Editing a minibinder against a mycobacterial YbjN domain protein

The starting design is a helical minibinder of 67 residues: MSKFQRNLKKLKKQIKALIELYGEDLEEESEVLEKVSTLEEIIEIVKKVGGFYFDLVLKRFIEENVN

Its target is a YbjN domain-containing protein from Mycobacterium parmense: MCAGLIERYMSTCGLRYVRGEHEGEYFGVASVRARRLHVHLELSASFGDVLIMHVTPACTFPVADRARLARFADAWNRQDHHVTAIVHDCSDARRIGICARRSGWIRDDLSLEEFASAADSTVADAIDLFAELISIIEIPSAAHPLLRDAG

Helices 1 and 4 of the binder lie against the target's strands. Binder L18, L21 and Y22 gather around target F27, while binder F52, Y53 and L56 cover a patch that includes target H40, H54 and T56. All structures and effects on binding here are computed, not measured. Each step edits the parent sequence, meaning the best design so far.

After the E63K edit, does predicted binding go down? No, it stays about level, and the parent sequence is kept. This helix 4 position makes no lasting target contact with either charge.

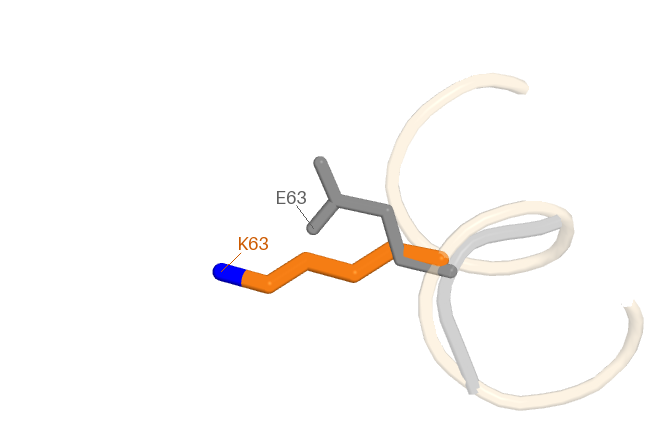
E63K, with the old side chain gray and the new one orange; target residues, otherwise blue, are too distant to be drawn. Here and below, any dashes link polar atoms that lie close in one sampled model; only those that persist from model to model count as bonds in the text.

How does E24R compare with the parent sequence? It probably underperforms and is dropped. The loop glutamate forms a salt bridge with target R36, whereas arginine finds no steady partner, plausibly because like charges repel. Binder Y22 also loses contact with target F27 and G28.

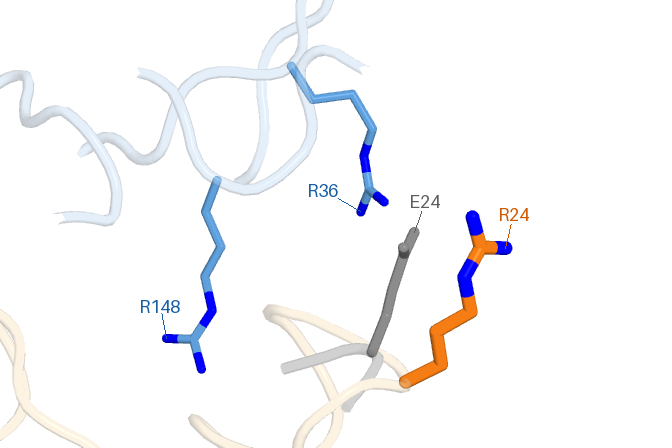
E24R with target R36 and R148.

Does L18V weaken or strengthen predicted binding? It weakens it and is discarded. Both side chains reach target F27 from helix 1, but with valine, binder Y22 loses target F27 and G28. The longer leucine may help seat its neighbour.

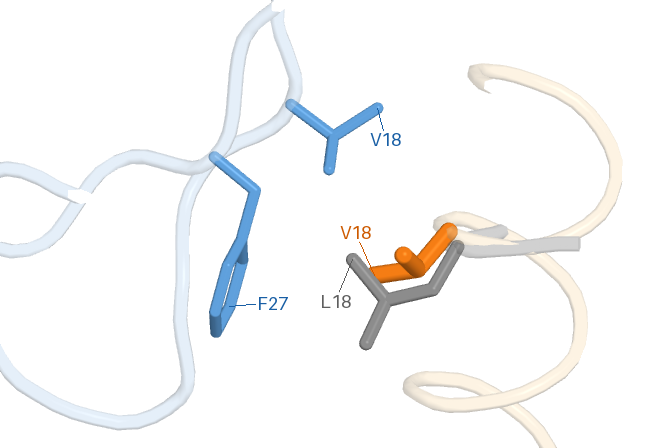
L18V with target V18 and F27.

Does a variant with Q14R, E20L and K47V retain, exceed or fall short of the parent's predicted binding? It falls short and is set aside. In helix 1, R14 trades hydrogen bonds to the backbone of target R19 and E21 for a salt bridge with E21, and position 20 loses its backbone hydrogen bond to target R16. In helix 3, V47 touches target S91 and D92. The lost bonds may matter, but no edit is isolated.

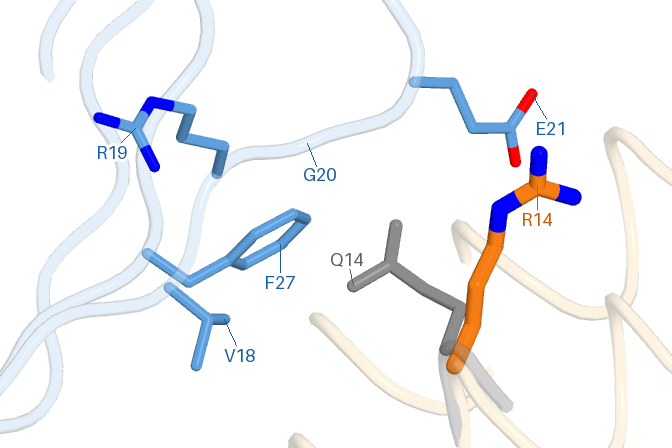
Q14R with target R19, G20 and E21.

After E20R, Y22W and E24D, does predicted binding go down? No, it holds about level, so the parent stays. Binder W22 reaches target R36 and A58 but gives up tyrosine's hydrogen bonds to the target backbone, and binder R20 and D24 lack steady partners. The larger ring's new contacts may offset these losses.

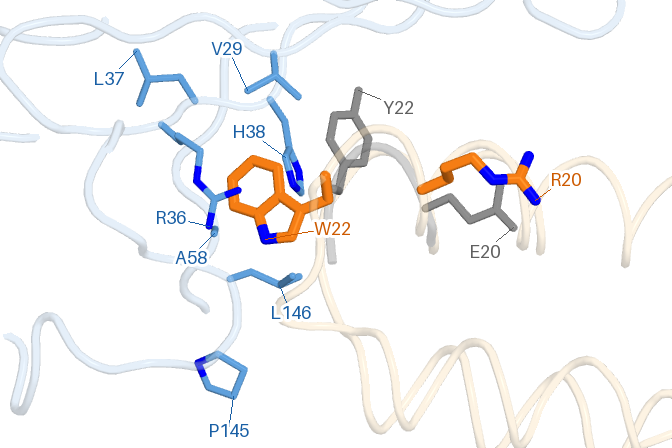
Y22W and E20R with target V29, R36, H38 and A58.

How do G51K and L56R together fare against the parent sequence? They probably underperform by a wide margin, and neither is kept. The loop lysine gains contact with target H38, but the helix 4 arginine only grazes target H40, where leucine rested. Lost packing or lost glycine flexibility could each contribute.

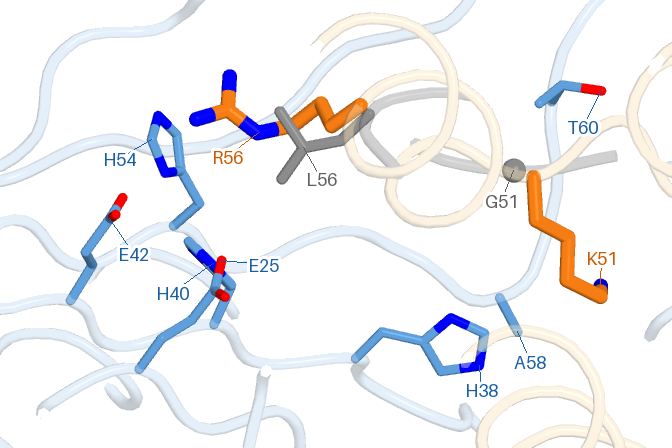
L56R and G51K with target H38, H40, E42 and H54.

Does R60N weaken or strengthen modelled binding? It weakens it, so arginine stays. From helix 4, R60 lies against target H22 and forms a salt bridge with target E25. Asparagine keeps neither contact, presumably being too short and lacking the charge.

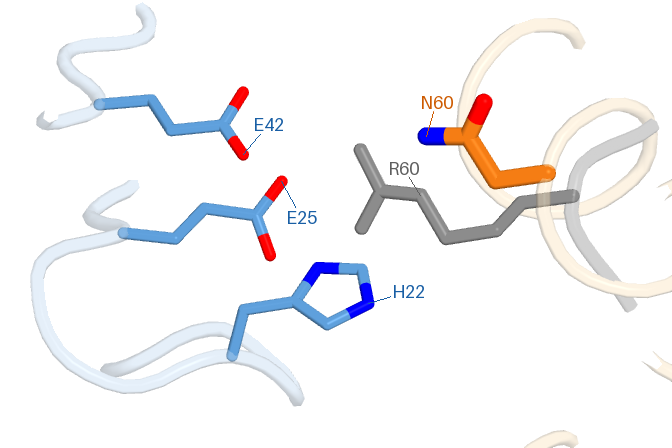
R60N with target H22, E25 and E42.

With K47S, D55E and R60T, does the binder retain, exceed or fall short of the parent's predicted binding? It falls far short and is discarded. In the parent, binder K47 and D55 engage target S91, and binder R60 pairs with target E25. The variant cannot be placed reliably on the target, so there are no new contacts to explain the result.

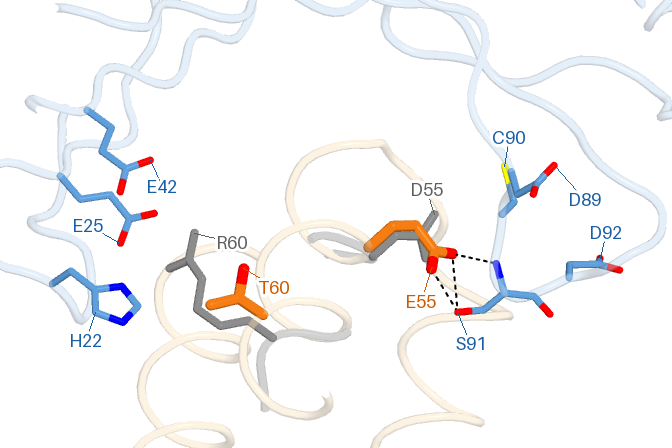
D55E and R60T with target H22, E25, C90 and S91.

After L56Y, does predicted binding go down? No, it goes up, and this variant becomes the parent sequence. Tyrosine keeps leucine's contact with target H40, adds target H54 and hydrogen-bonds to target E42. A ring with a polar tip seems to suit these histidines and the nearby carboxylate, at least in this background.

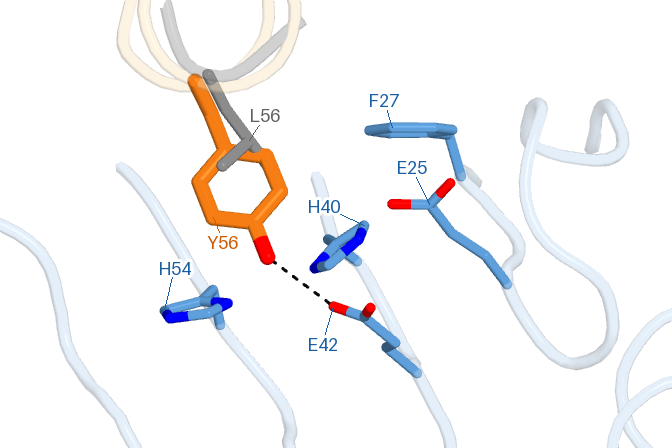
L56Y with target H40, E42 and H54.

How does the combination of Y22F, G51Q and Y53E compare with the parent sequence? It probably outperforms it, and all three edits are carried forward. Binder F22 still rests on target V29 and H38, while Q51 hydrogen-bonds to that histidine, which glycine did not engage. On helix 4, E53 keeps target F27 and hydrogen-bonds to target T56. Both tyrosines' bonds to the target backbone disappear, along with much packing, so the contacts do not readily explain the gain or single out an edit.

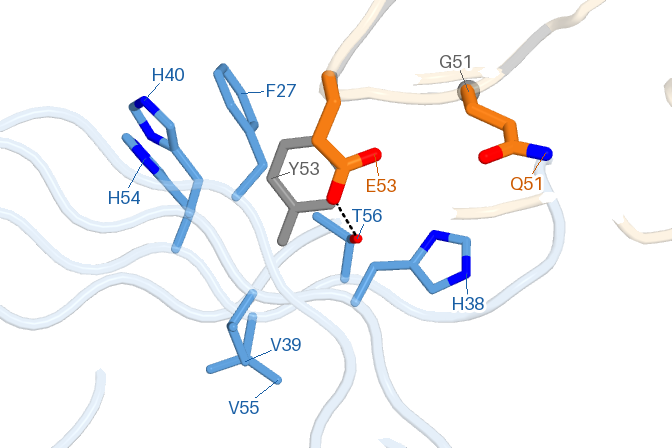
Y53E and G51Q with target F27, H38 and T56.

Does the reversal Y56L now weaken or strengthen predicted binding? Neither; it is about steady, and Y56 stays. Leucine loses the hydrogen bond to target E42 but touches target F27 as well as H40. Tyrosine's advantage apparently depends on the surrounding residues.

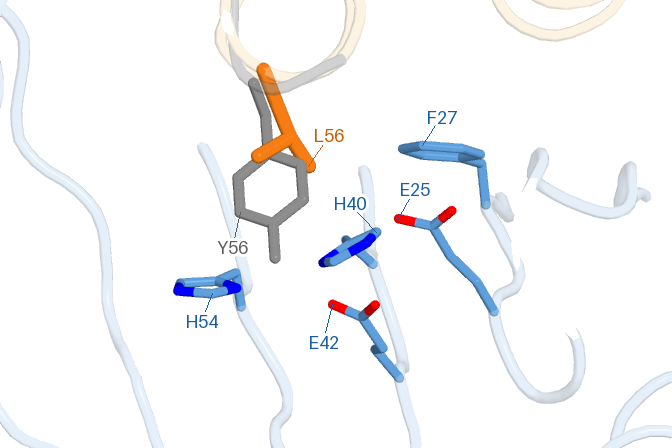
Y56L with target F27, H40 and E42.

Does a variant with E34K and F52Y retain, exceed or fall short of the parent's computed binding? It exceeds it and becomes the parent sequence. On helix 4, Y52 preserves the ring's packing against target H54, T56 and H88 and adds a hydrogen bond to H54. Binder D25 also gains target H144. Position 34, in helix 2, has no stable target contact before or after, so F52Y is the likelier cause, though this step does not isolate it.

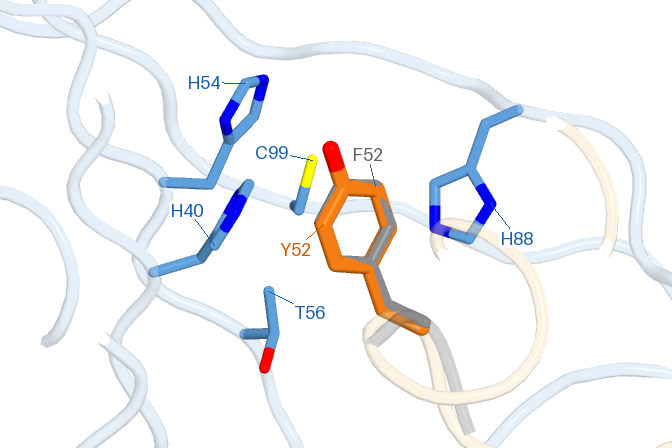
F52Y with target H54, T56 and H88.

After D55L, does predicted binding go down? Yes, sharply, and the edit is dropped. Leucine still touches target C90 and S91 from helix 4, but its side chain cannot make aspartate's hydrogen bonds to the serine and its backbone. Binder E24 and D25 also lose target R148 and H144, respectively. Packing alone appears insufficient here.

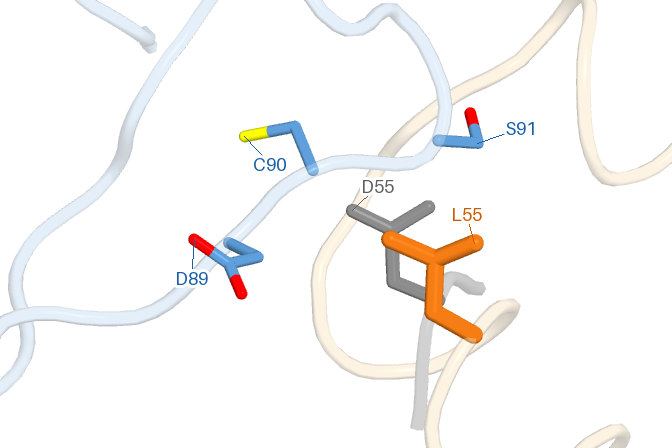
D55L with target D89, C90 and S91.

How do L18F and Y52T fare against the parent sequence? They probably underperform and are not kept. Binder F18 adds target V18 to its contact with F27, while binder T52 keeps target T56 and H88 but loses H54. Removing the ring is a plausible cost, although the bulkier F18 may share the blame, since binder L21 loses target F27.

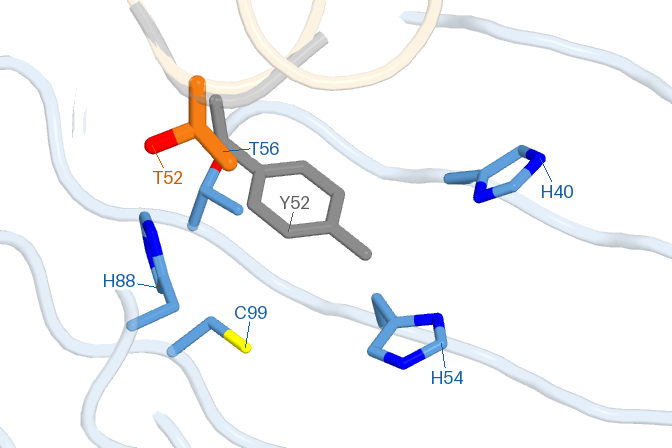
Y52T with target H54, T56 and H88.

Does D55H weaken or strengthen predicted binding? It weakens it greatly, so aspartate stays. Histidine keeps the hydrogen bonds to target S91 and adds one to the backbone of target D89, so local bonding does not explain the drop. As with leucine, the binder's contacts with target R148 and H144 vanish. Aspartate's small size or negative charge may be what matters.

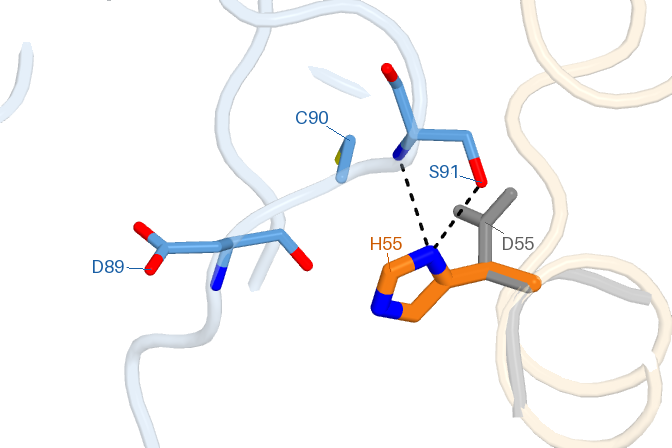
D55H with target D89, C90 and S91.

With E53Y and Y56L, does the binder retain, exceed or fall short of the parent's predicted binding? It falls far short, and the parent stands. Binder Y53 regains broad packing and bonds to the target backbone, but L56 cannot bond to target E42, and binder D25 and Q51 lose target H144 and A58. Y56L alone was about neutral in an earlier parent, which casts suspicion on E53Y without proving it responsible.

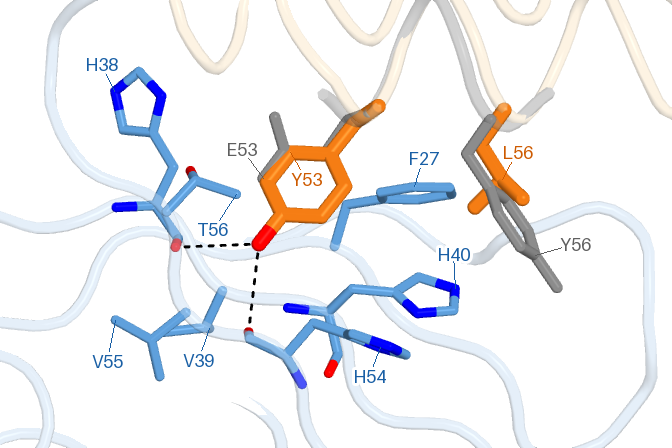
E53Y and Y56L with target F27, H38, H40, H54 and T56.

The best design overall carries Y22F, E34K, G51Q, F52Y, Y53E and L56Y. It has a confidently modelled interface and is predicted to bind far better than the start: MSKFQRNLKKLKKQIKALIELFGEDLEEESEVLKKVSTLEEIIEIVKKVGQYEFDYVLKRFIEENVN

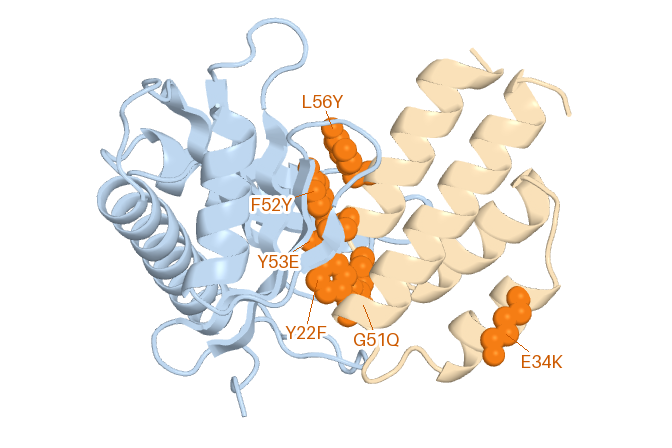
The final complex, with the target pale blue, the binder pale orange and the side chains that differ from the start as orange spheres.

For this target, the predictions favor a helix 4 that combines aromatic packing with well-placed polar groups. That means tyrosine at binder position 52 against target H54, aspartate at 55 beside target S91, and arginine at 60 reaching target E25. Tyrosine at 56 matches or beats leucine, and glutamate at 53 is favored in the company of binder F22 and Q51. Along helix 1 and its loop, the favored designs keep Q14 bonded to the target backbone, L18 and L21 on target F27, an aromatic ring at 22, and E24 paired with target R36.

The predictions argue most clearly against leucine or histidine at binder position 55, and also against valine at 18, arginine at 24 and asparagine at 60. They also caution against choosing a side chain simply because it touches more of the target.